The binder covers a patch of ribonuclease HII built around a helix with exposed nonpolar side chains. Aromatic residues from nearby loops border it, and charged and polar groups lie along the rim.

Target sequence: MKRIFPCYMRTAGIDEVGVGAIAGDIVSSAVILDPKFPILGLQDSKKISSKKRLVLYKKIIKNAYSWSIGKVSCKEIDILSVSKAIELSMIRAINRLTVKPTFIFIDGIRTLNISIPNISIIKGDNIVKEISAASIIAKVSRDNSMVVLDKIFPKYGFLNHKGYCTYKHICALKKYGFTKFHRRSYRLKLL

The starting minibinder, our first parent sequence: MTLAERIFKDPEFRRAFEELLRESKRNGDRSQELFDGFARRYKGTLEEFSDPIHEYAFYLIMNGQ

Its second, third and fourth helices meet this patch, gathering around the target's V148, I152, F153 and F181. All structures here are models, and every effect on binding is a computed judgement of the interface, not a measurement.

## Design 1

The binder receives L21->N + F49->P + I61->Y, and the predicted outcome is a steep decline. The model finds no reliable placement for it. In the parent, L21 rests on the target's K151 and I152, and I61 on its Y57 and N144. Asparagine gives up nonpolar surface, tyrosine adds bulk, and proline may disturb the fourth helix.

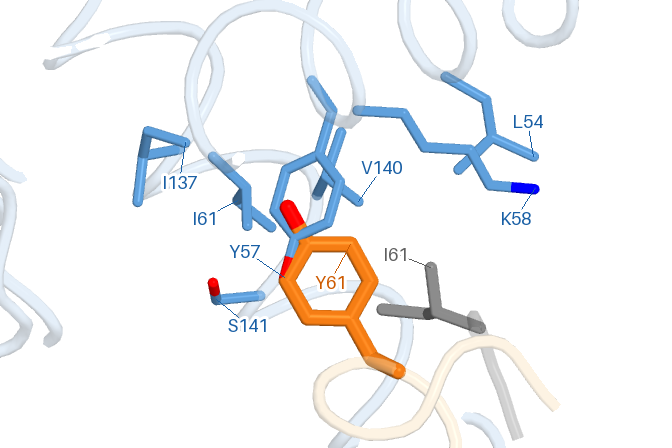
Binder I61->Y on the parent pose near target L54, Y57 and K58, with the old side chain gray, the new one orange and target residues blue. Here and below, any dashes link polar atoms that lie close in one sampled model; the description keeps to bonds found in a majority of the models.

## Design 2

Q32->D + D36->A + A57->V makes for a much worse binder in the model, with no dependable pose. The parent's Q32 hydrogen-bonds to the target's Y156 and the backbone of Y176 and F178. Aspartate is shorter and lacks glutamine's donor group. Alanine also cannot keep binder D36's salt bridge to target K180.

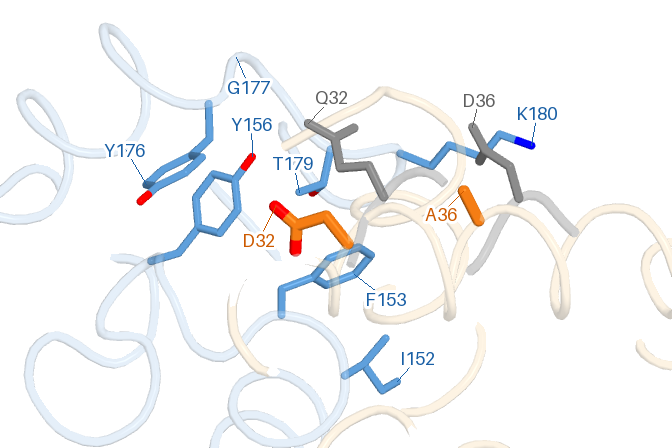
Q32->D + D36->A on the parent pose, beside target Y156, Y176 and K180.

## Design 3

With L21->R + Q32->M + L60->V, the binder is predicted to bind far less tightly, and its position becomes uncertain. Methionine approximates glutamine's length but cannot replace its hydrogen bonds. Arginine may also bring positive charge near target K151. Binder L60 only grazes the target to begin with.

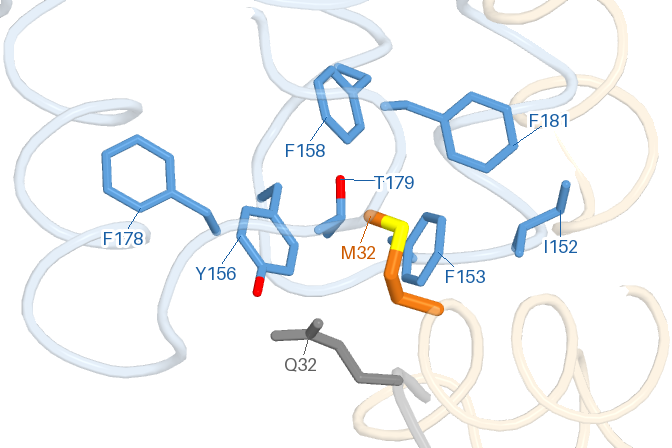
Q32->M on the parent pose, among target F153, Y156 and T179.

## Design 4

According to the prediction, L21->W + F35->V + D51->A binds much worse than the parent sequence and docks unreliably. Binder F35 lies against the target's I152, F153 and F181, a cluster that valine is probably too small to span. Alanine removes the charge that pairs binder D51 with target K71.

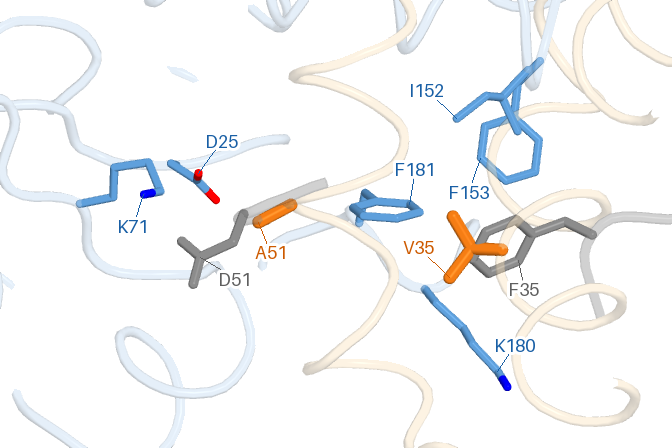
F35->V + D51->A on the parent pose, with target K71, I152, F153 and F181.

## Design 5

After S31->F + Q32->Y + F58->W, the modelled hold is far looser than the parent's, with no convincing pose. Binder S31 and Q32 both sit against target F153. Two aromatic rings could crowd that spot, and tyrosine is unlikely to reproduce the amide's bonding geometry.

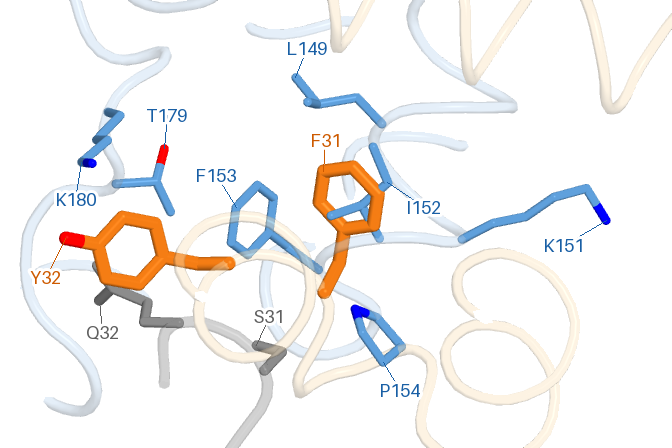
S31->F + Q32->Y on the parent pose, near target F153, P154 and T179.

## Design 6

The swaps are L21->V + S31->M + S50->K, and predicted binding drops sharply. No arrangement is trustworthy. Binder S50 hydrogen-bonds to target D25, and although lysine complements that charge, it may be too long for the gap. Valine meanwhile has less reach toward target I152.

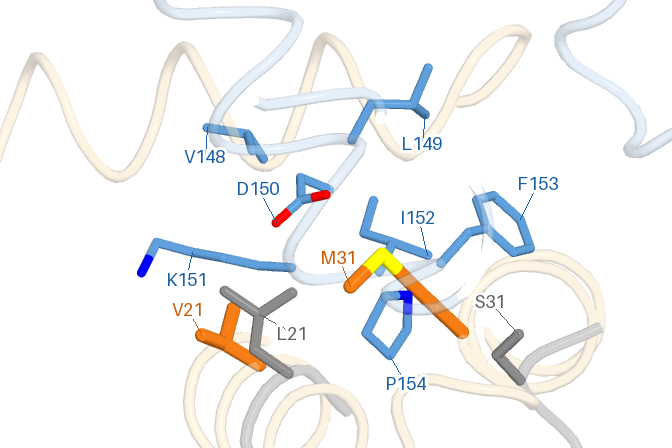
L21->V + S31->M on the parent pose, facing target K151, I152 and F153.

## Design 7

S31->T + I53->W + I61->F gives a far poorer predicted binder that finds no settled position. Binder I53 nestles among the target's S145, V148, I152 and F181. Tryptophan plausibly overfills this space, though the other swaps also enlarge contacting side chains.

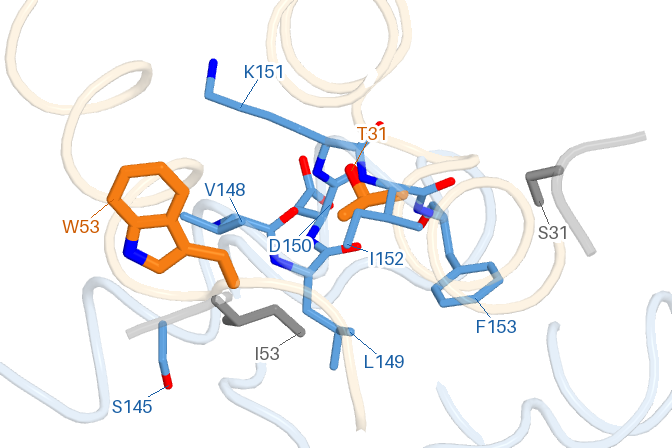
S31->T + I53->W on the parent pose, against target S145, V148, I152 and F153.

## Design 8

With S31->P + F49->K + A57->V, binding is expected to be much weaker, and the pose is unresolved. Binder A57 sits against target N144, where a branched valine may not fit. Proline could distort the third helix, and lysine replaces a ring that brushes target F181.

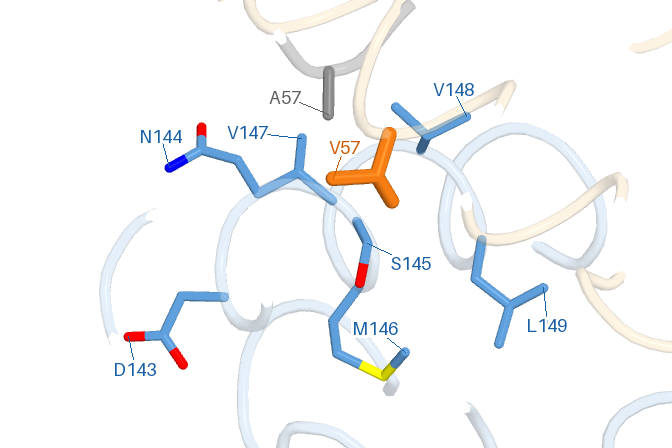
A57->V on the parent pose, beside target N144, V147 and V148.

## Design 9

The model rates S31->L + Q32->V + S50->R far below the parent sequence and cannot place it with confidence. Valine cannot form binder Q32's side-chain hydrogen bonds. Both serines give way to much larger residues, which may hold the helices away from target F153 and D25.

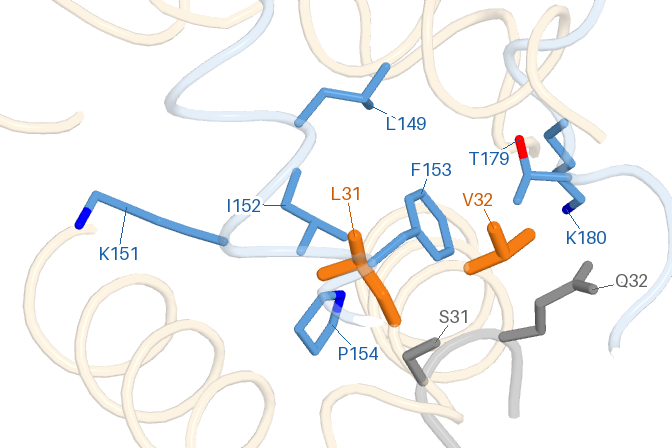
S31->L + Q32->V on the parent pose, near target I152, F153 and T179.

## Design 10

After D29->E + I53->V + F58->R, the binder is predicted to hold more loosely than the parent. It also adopts a different pose. Binder V53 now meets target F105 and V128, while R58 lies on C7 and M9 and hydrogen-bonds to the C7 backbone. Position 29 loses its bond to target Y176 and only skims K123. These new contacts apparently do not make up for the original ones.

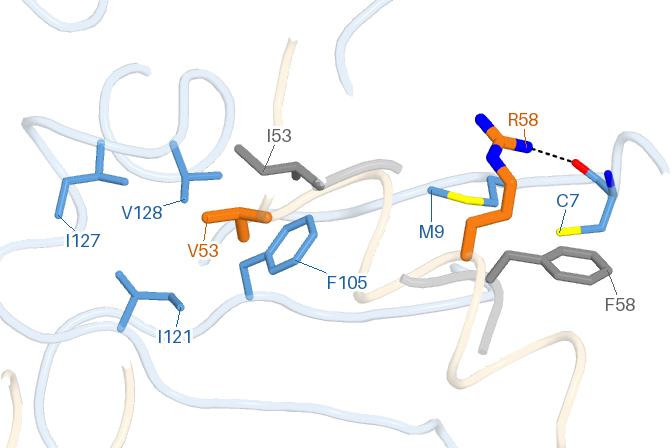
I53->V + F58->R with the parent laid onto the variant's pose, near target C7, M9, F105 and V128.

## Design 11

The binder takes L21->D + S24->E + H54->Q, and the computed result is a large decline, without a credible pose. Two acids replace residues that rest on target I152, and charge is costly to bury against a nonpolar side chain. Glutamine also removes the binder's H54 ring from target K71 and S145.

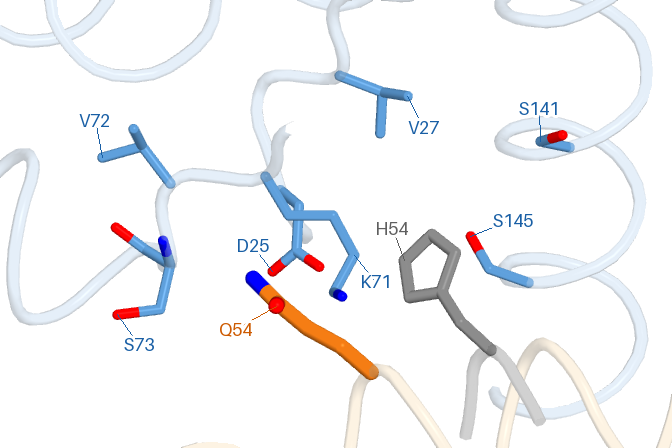
H54->Q on the parent pose, beside target D25, K71 and S145.

## Design 12

D51->S + I53->A + H54->L makes for a much weaker predicted binder, whose placement is doubtful. The swaps remove the groups behind the salt bridge to target K71 and one hydrogen bond to D25. Alanine probably leaves a cavity beside target V148 and I152.

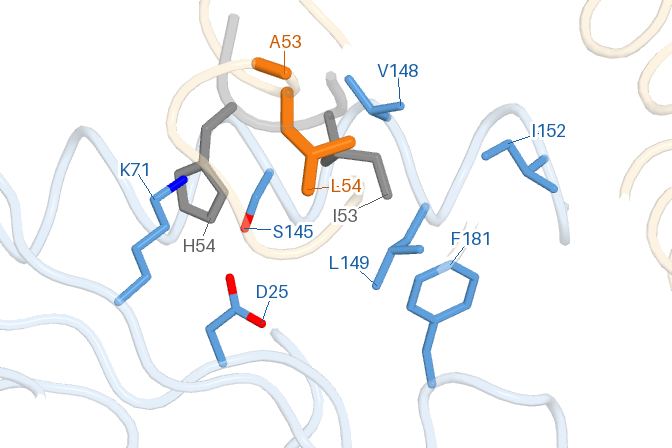
I53->A + H54->L, with target D25, K71, V148 and I152.

## Design 13

With H54->F + F58->H + L60->R, the binder is predicted to bind more tightly. Binder F54 forfeits the hydrogen bond to target D25 but packs more broadly, on D25, V27, K71, S141 and S145. Since the glutamine and leucine designs fared poorly, a flat ring may suit this spot.

The binder's F58 scarcely met the target, whereas H58 hydrogen-bonds to target Y57 and packs on Y57, I61 and W67. Binder D29 gains a salt bridge to target K155. Against this, binder R60 and E48 approach like charges on target K151 and E76. No swap can be credited alone, and all three pass into the new parent sequence.

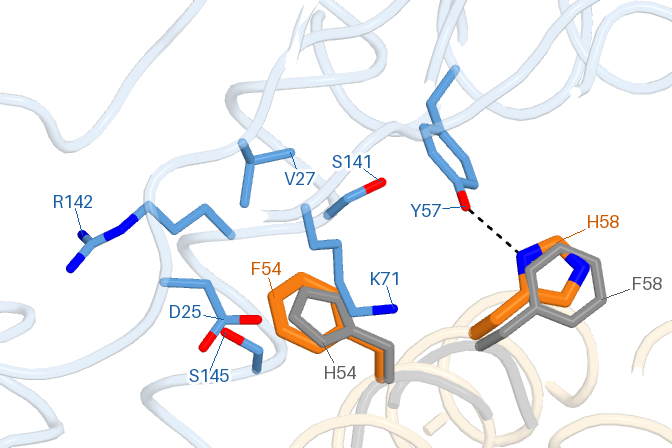
H54->F + F58->H, among target D25, V27, Y57, K71 and S145.

## Design 14

According to the prediction, F8->S + L21->M + Q32->N binds far worse than the new parent, with no clear pose. Asparagine keeps the amide but is one carbon shorter, perhaps too short to reach the target's Y156 and loop backbone. Binder F8 has no lasting target contact, so any effect there may be on the fold.

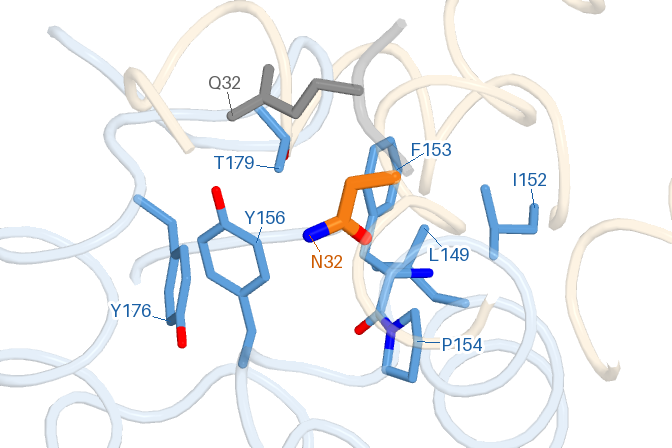
Q32->N on the parent pose, near target F153, Y156, Y176 and T179.

## Design 15

After K25->Q + F35->W + I53->E, the predicted grip is much looser than the parent's, and docking is uncertain. Glutamate brings charge into the largely nonpolar site around target V148, I152 and F181. Tryptophan may crowd the space beside target F153 that binder F35 fills.

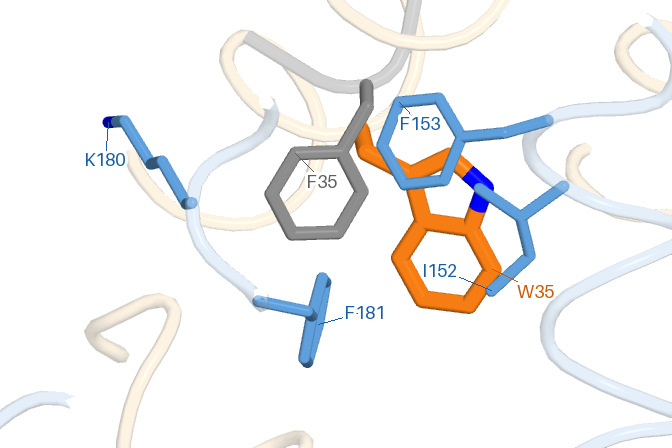
F35->W on the parent pose, against target I152, F153, K180 and F181.

## Design 16

The swaps are L21->M + S24->A + P52->V, and the predicted outcome is a large improvement. Binder M21 keeps contact with target K151 but leaves I152. Binder A24 still rests on I152, without serine's backbone hydrogen bond. Position 52 has no steady target contact before or after, so these contacts alone do not explain the gain.

Removing proline may let the fourth helix settle differently. Binder L46 now packs on target K180 and F181, as F35 leaves K180 and F49 leaves F181. Binder E47 hydrogen-bonds to target S73, and E48 is no longer near E76, although E47 is. The presence of M21 here suggests that Design 14 suffered from its other swaps. All three swaps are kept.

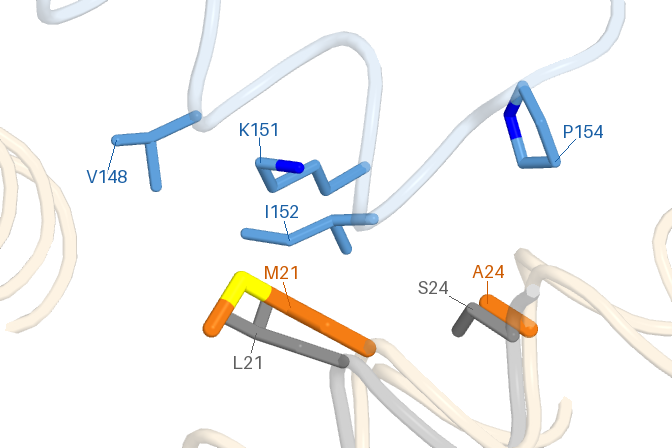
L21->M + S24->A, beside target V148, K151, I152 and P154.

## What the predictions favor

The best design overall is Design 16, carrying L21->M + S24->A + P52->V + H54->F + F58->H + L60->R, and it is predicted to bind far better than the start.

Final sequence: MTLAERIFKDPEFRRAFEELMREAKRNGDRSQELFDGFARRYKGTLEEFSDVIFEYAHYRIMNGQ

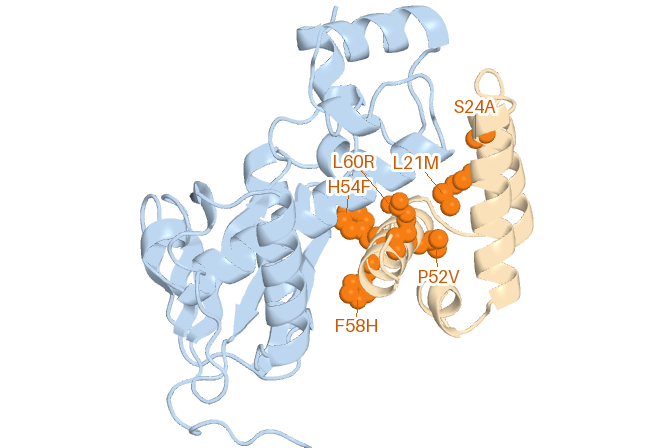
The final complex, with the target pale blue, the binder pale orange and side chains that differ from the start as orange spheres.

Because the swaps came in groups, each preference is an inference. The predictions favor well-fitted nonpolar side chains over the target's V148, I152, F153 and F181, supplied by binder F17, F35, L46 and I53. They favor an aromatic ring at binder position 54, a hydrogen-bonding ring at 58, a flexible nonpolar residue at 21, and small residues at 24, 31, 50 and 57.

Around the rim, they favor keeping binder Q32 for its hydrogen bonds, and the acids D36 and D51 opposite target K180 and K71. They disfavor replacing Q32, resizing F35 or I53, burying charge near target I152, and placing proline in the contacting helices.